# Fitting a nanobody to the surface of FlgA

The surface that this nanobody covers on FlgA, the bacterial flagellar basal body P-ring formation protein, is a patchwork of short helices, strands and loops. Alanines, leucines and glycines make up much of it, interspersed with polar side chains and exposed backbone. All structures and outcomes here are predictions from a model, and none has been checked by experiment.

Target sequence: MLRCLVLALLASPSFAESVVATRTLRPNTVIGPEDLTVVDASLPGALTDPAAALGLETRVAIYAGRPILPANLGTPTLVQRNQLVTLIYLAGGLAISTDGRALARGSAGETVRVINIASRTTVSGRIGPDGAVYVGWGE

Starting nanobody: DVQLQESGGGLVQAGGSLRLSCAASGSIDSFHVMGWWRQAPGKEREFVARIISRVDKTLADSVKGRFTISIDSAENTLALQMNRLKPEDTAVYYCFALSSSEYWGQGTQVTVSS

This is the structural model for those sequences.
Amino acid sequence: MLRCLVLALLASPSFAESVVATRTLRPNTVIGPEDLTVVDASLPGALTDPAAALGLETRVAIYAGRPILPANLGTPTLVQRNQLVTLIYLAGGLAISTDGRALARGSAGETVRVINIASRTTVSGRIGPDGAVYVGWGE
Amino acid sequence: DVQLQESGGGLVQAGGSLRLSCAASGSIDSFHVMGWWRQAPGKEREFVARIISRVDKTLADSVKGRFTISIDSAENTLALQMNRLKPEDTAVYYCFALSSSEYWGQGTQVTVSS
Repeated sequence: MLRCLVLALLASPSFAESVVATRTLRPNTVIGPEDLTVVDASLPGALTDPAAALGLETRVAIYAGRPILPANLGTPTLVQRNQLVTLIYLAGGLAISTDGRALARGSAGETVRVINIASRTTVSGRIGPDGAVYVGWGE
Repeated sequence: DVQLQESGGGLVQAGGSLRLSCAASGSIDSFHVMGWWRQAPGKEREFVARIISRVDKTLADSVKGRFTISIDSAENTLALQMNRLKPEDTAVYYCFALSSSEYWGQGTQVTVSS
């Protein structure tokens, strides 16, 4: 009896937890610790640890009590469509900055198209964690 | 289907260092989050460190200043550098990745002797 219960516990209980929303989260909400709780239920597709969702952004509304599904999350938006950004050109050890306007939203590490305001040309650059867009980053 | 494989665990004296590595079967750049969780005997799995979009790093308070998380895009690996190890760091360490699903490695044992 007792040994059978121990074997069953080793097979199941530590993975029967699911992360759910404590309140309704609107689209494009950056998830904080107050937005998440854990329930003792295995909900299909739900995250199993709230630390995995912290700092991610909702892509859709998630109603209170509903499971946090990875497919409904994305990396946080750092640059908005039409946002004025610092556009930084990297060549060798030289960095030249100018003003740009982002043509799409994006997260740190993503590539985005930017209009160089002074020259009216469009370039592609990578979004840095500082919110600037770098042309030639990693080259 | 994503596969994660940890390596670099082992036995080390308190104050020592270890470097854990995690190889991914798919491109590591495709994940929103990668990170490390650990589970000590009789305890729940706990967060250690994570990185969002290869740049935004967060470490648990208990390991800040001692552990460093990094991604090597050329090697397609996630790393955890663990310095000034304490007996309390003894656990199985799991690699984690998140995209449309969560993915876990099989774990690697880290044992810190006093």

Residues are numbered sequentially along each chain, without an antibody numbering scheme. The binder meets the target through its three CDR loops and through framework residues such as W37 and F47. Each mutant is built on the current lead, the best design so far, and compared with it.

## The CDR2 and CDR3 contacts

The first mutant combines I52→Y and S53→D in CDR2. Binder I52 packs against target G55 and L56, while S53 only grazes target T75 and A108. The predicted verdict is detrimental, and the model cannot place the mutant reliably. Either the bulky ring or the new negative charge could be responsible.

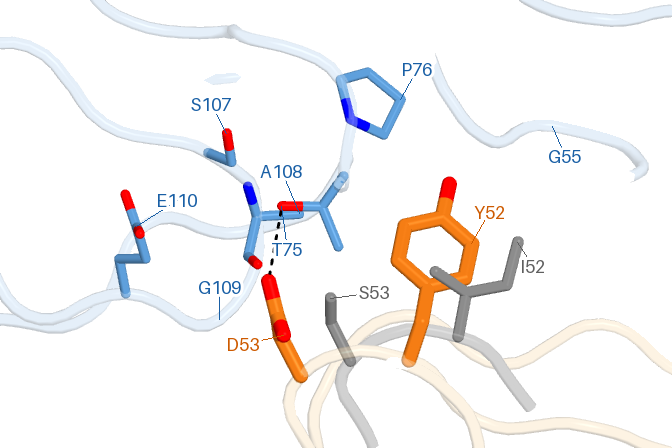
Binder I52→Y and S53→D near target G55, T75 and A108, with old side chains in gray, new ones in orange and target residues in blue. Here and below, any dashes link polar atoms that lie close in one sampled model; some don't hold up in repeat predictions, and the text doesn't count them.

The next pair is R50→M and F96→A. Binder R50, in CDR2, hydrogen-bonds to the backbone of target A51 and L54 and lies against L54, while F96, in CDR3, rests on target A52. Predicted binding decreases, and no dependable pose emerges. Methionine cannot replace those hydrogen bonds and alanine lacks the ring's reach, so either loss may matter.

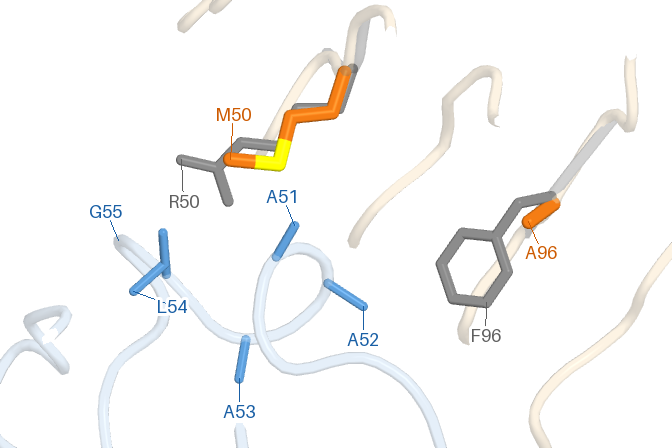
Binder R50→M and F96→A, superposed beside target A51, A52 and L54.

L98→G and E102→D both shorten CDR3 side chains. Binder L98 sits against target L47 and P70. E102 contacts target L47 and T48, with hydrogen bonds to both the side chain and backbone of T48. The model flags a possible affinity loss and leaves the binder's placement uncertain. Glycine removes a hydrophobic contact surface, and aspartate may be too short to reach T48, but the effects cannot be separated.

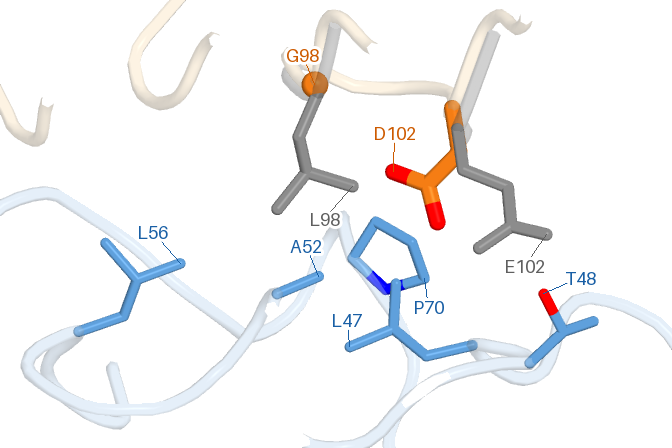
Binder L98→G and E102→D, superposed near target L47, T48 and P70.

I52→Y now appears alone, replacing the isoleucine that lies on target G55 and L56. Introduced into this binder, it is predicted to impair binding, again without a trustworthy pose. The tyrosine is therefore enough to cause a loss without S53→D, probably because its ring is too large for the space. The starting design remains the current lead.

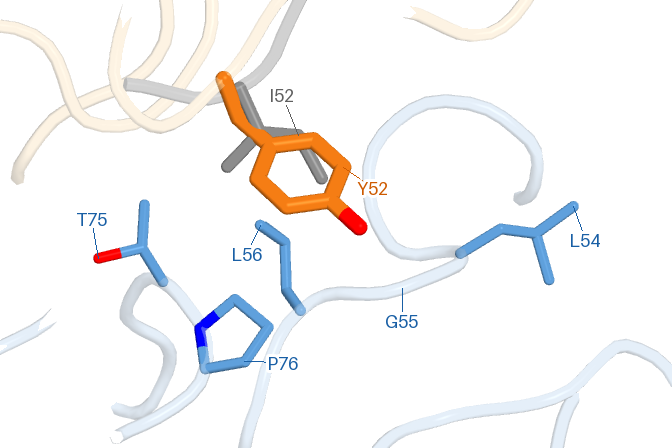
Binder I52→Y beside target G55, L56 and T75.

## Along the CDR2 loop

Another mutant pairs S53→G with the CDR3 edit S100→N. Both binder serines make only glancing contact, S53 with target T75 and A108, and S100 with target P70 and A71. The computed verdict is beneficial, and both edits enter the current lead.

The new residues remain just as lightly engaged, although G53 also brushes target G109. The clearer change is nearby, where binder V55 and D56 now pack against target P129. Glycine may let CDR2 settle closer, but no mutant separates its contribution from that of N100.

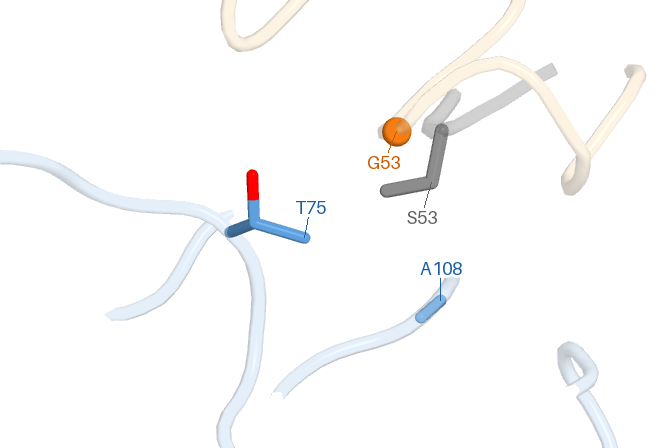
Binder S53→G next to target T75 and A108.

I52→L exchanges the binder residue on target G55 and L56 for its isomer. Predicted binding falls sharply, and the model finds no convincing arrangement for the complex. Leucine has the same volume as isoleucine but branches one carbon farther from the backbone, which suggests that shape matters here as well as size.

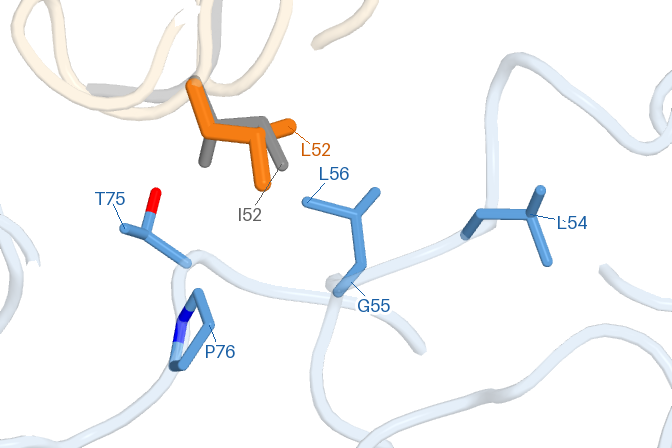
Binder I52→L, superposed near target G55, L56 and T75.

I52→V keeps isoleucine's branch point but removes one carbon from the side chain facing target G55 and L56. It is flagged as a possible loss of affinity. The binder adopts a different pose, with V52 against target I88 and A95. Since larger, smaller and differently branched replacements all fare worse, the original site seems to fit isoleucine closely.

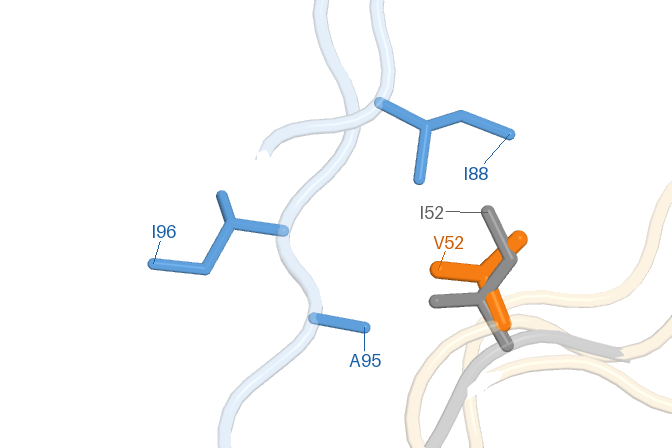
Binder I52→V in superposed models, with target I88, A95 and I96.

R54→G removes a long, positively charged side chain. In the current lead, binder R54 hydrogen-bonds to the backbone of target G109 and lies close to target R126. This edit is predicted to improve binding greatly and is carried forward.

G54 makes only faint contact with target R126, and binder I52 gains packing against target T75. Relief of repulsion between the two arginines is a likely explanation, perhaps helped by a more flexible loop. A hydrogen bond can be worth giving up when the side chain that makes it also brings like charges together.

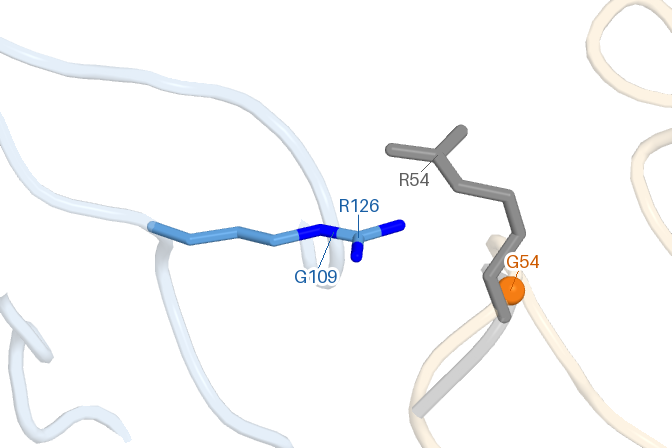
Binder R54→G beside target G109 and R126.

## Across the three loops

V33→L in CDR1 comes with S99→F in CDR3. Binder V33 packs against target L56, whereas S99 just skims target P70 and A71. The pair is judged inconsequential for predicted binding, and the current lead is kept.

L33 now rests on target A52, F99 still hardly reaches the surface, and binder H32 gains a hydrogen bond to target T75. Meanwhile binder I52, L98 and W104 lose their packing against target T75, L47 and F15, respectively. The gains and losses may roughly cancel.

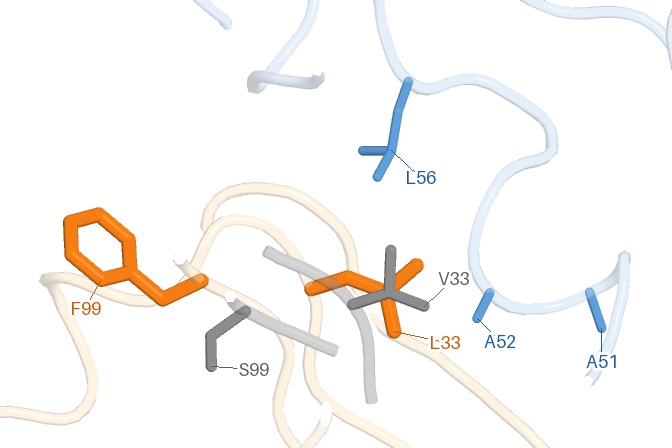
Binder V33→L and S99→F, with target A51, A52 and L56.

G53→N restores a side chain where the binder's glycine lightly touches target T75, A108, G109 and R126. The model predicts a large decrease in binding. The binder shifts to another pose, in which N53 packs against target A95 and hydrogen-bonds to its backbone. The original site may have little room for asparagine, or the loop may prefer a bend that glycine makes easily.

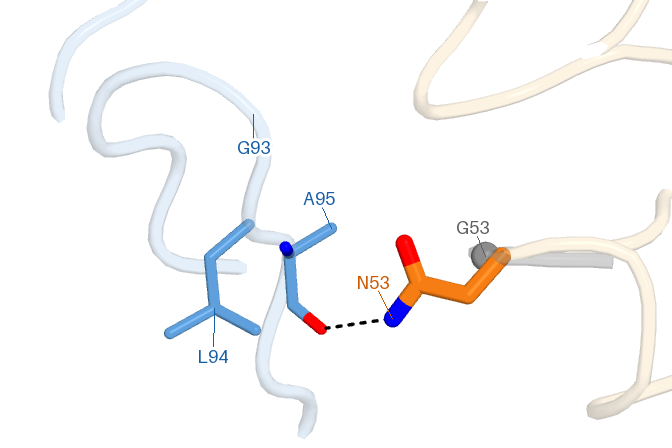
Binder G53→N in superposed models, with target G93, L94 and A95.

I52→L and L98→I swap two isomers. Binder I52 now contacts target G55, L56 and T75, and L98 lies on target L47 and P70. The prediction flags a severe loss of affinity. In the altered pose, L52 meets target I88 and A95, while I98 meets target Y134 and W137. I52→L alone was very damaging in an earlier lead, so this says little about isoleucine at 98.

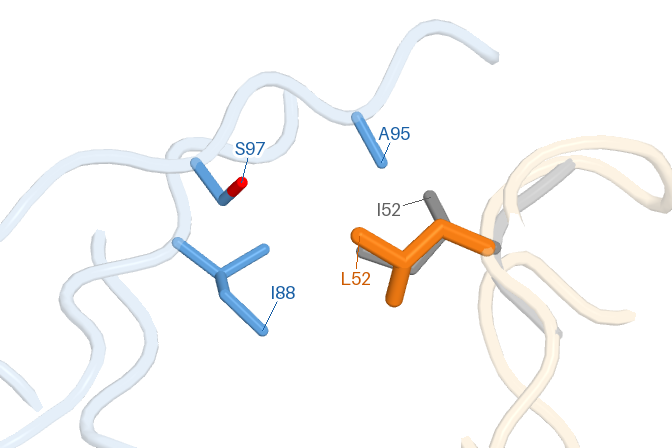
Binder I52→L in superposed models, with target I88, A95 and S97.

## Around the target's A51 and L54

R50→I and F96→L replace the binder arginine that bonds to the backbone of target A51 and L54, and the ring that covers target A52. Together they are predicted to impair binding greatly, leaving the pose unresolved. Both replacements are hydrophobic, but isoleucine has no side-chain hydrogen-bond donor and leucine lacks a flat aromatic face. Either could explain the result.

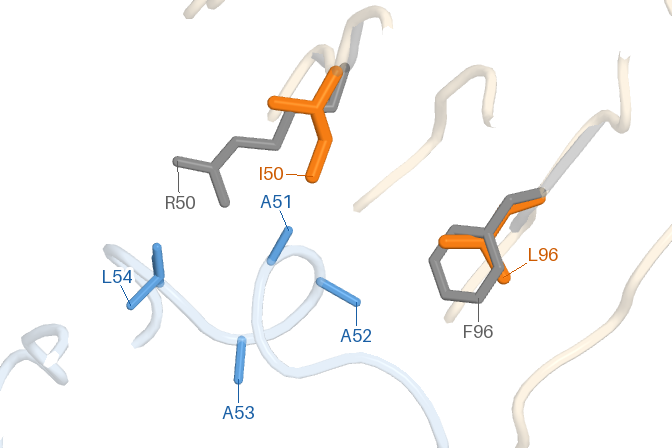
Binder R50→I and F96→L, superposed beside target A51, A52 and L54.

R50→E reverses the binder's charge beside target A51 and L54, while L98→I reshapes its contact with target L47 and P70. The computed verdict is strongly detrimental, with no reliable placement. Arginine can donate hydrogen bonds to backbone carbonyl oxygens, which glutamate would tend to repel. That is a plausible cause, though L98→I may contribute.

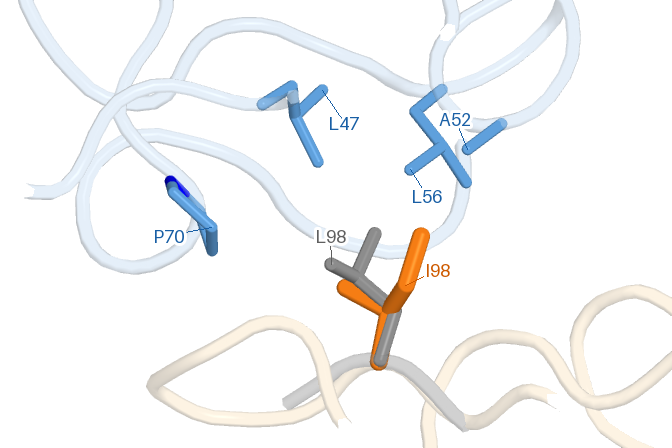
Binder L98→I, superposed near target L47, L56 and P70.

R50→V is paired with S99→R, changing the binder's link to the backbone of target A51 and L54 and a serine at the fringe of target P70 and A71. Predicted binding drops steeply, and the model settles on no clear pose. R50 is never edited alone, but every mutant lacking it fares worse, whatever the accompanying edit. This points to its backbone hydrogen bonds as an anchor.

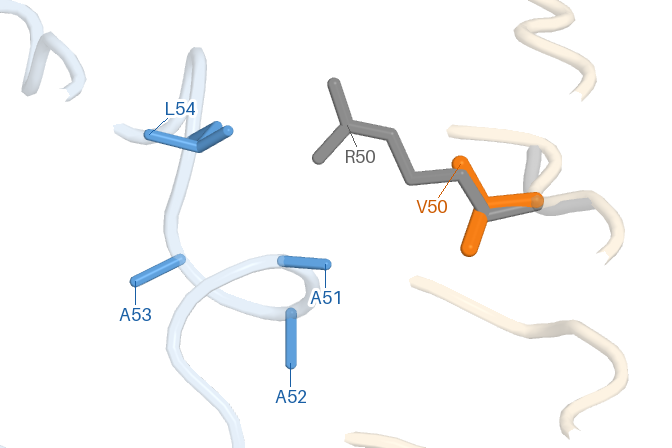
Binder R50→V, superposed beside target A51, A52 and L54.

## The CDR2 turn and its flanks

I52→L and G53→N alter neighbouring binder residues, one packed on target G55, L56 and T75, the other grazing target T75, A108, G109 and R126. The model flags a large possible affinity loss. The binder is again repositioned, with L52 on target I88 and A95, and N53 against target L94 and A95, bonding to the latter's backbone. Each edit was very unfavorable alone, and these new contacts apparently do not make up for leaving the original site.

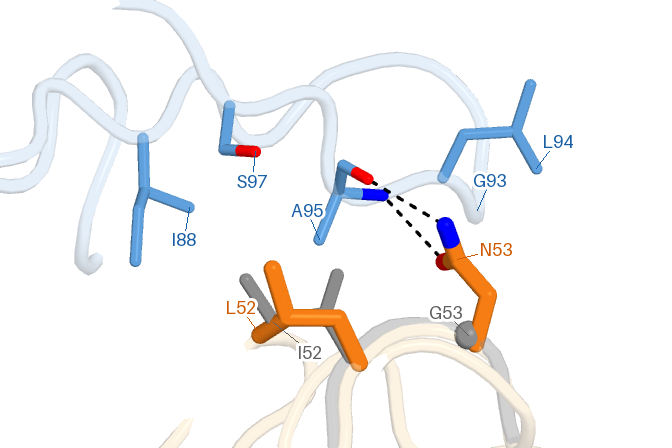
Binder I52→L and G53→N in superposed models, with target I88, L94 and A95.

D56→I and K57→I replace adjacent charged residues. Binder D56 packs against target P129, while K57 has no consistent target contact. Introduced together, they are predicted to improve binding, and both join the current lead.

I56 covers target A108 as well as P129, I57 remains without a steady partner, and binder I52 loses its contact with target T75. A hydrocarbon side chain probably suits the alanine and proline better than a carboxylate does, although an indirect effect of K57→I cannot be excluded.

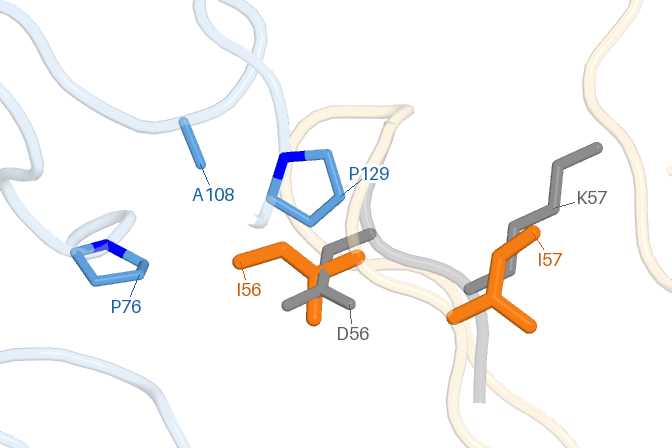
Binder D56→I and K57→I, with target P76, A108 and P129.

## The interface as a whole

The best design carries S53→G, R54→G, D56→I, K57→I and S100→N. It is predicted to bind far better than the starting nanobody, and its interface is modelled with confidence.

Final nanobody: DVQLQESGGGLVQAGGSLRLSCAASGSIDSFHVMGWWRQAPGKEREFVARIIGGVIITLADSVKGRFTISIDSAENTLALQMNRLKPEDTAVYYCFALSNSEYWGQGTQVTVSS

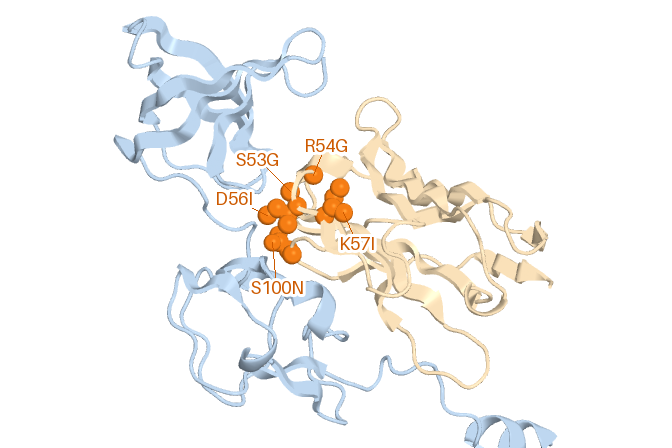
The final complex, with the target in pale blue, the binder in pale orange and side chains that differ from the start as orange spheres.

On this surface, the predictions favor a closely fitted hydrophobic centre held by hydrogen bonds. Binder position 52 prefers isoleucine against target G55 and L56, and position 50 appears to need arginine for the backbone of target A51 and L54. Binder F96 on target A52, L98 on target L47 and P70, and E102 bonded to target T48 are worth keeping, though they were changed only in pairs. The unedited binder residues H32, W37, R45 and F47 add contacts, including hydrogen bonds from H32 to target T75 and from W37 to target D49.

Along CDR2, the predictions favor glycine at 53 and 54, followed by hydrophobic side chains, with binder V55 on target A108, G109, P129 and W137, and I56 on target A108 and P129. Extra bulk at binder 33 and 99 together brings no predicted gain. The features to avoid are a positive charge beside target R126, asparagine at binder 53, loss of the arginine at binder 50, and even conservative replacements of binder I52.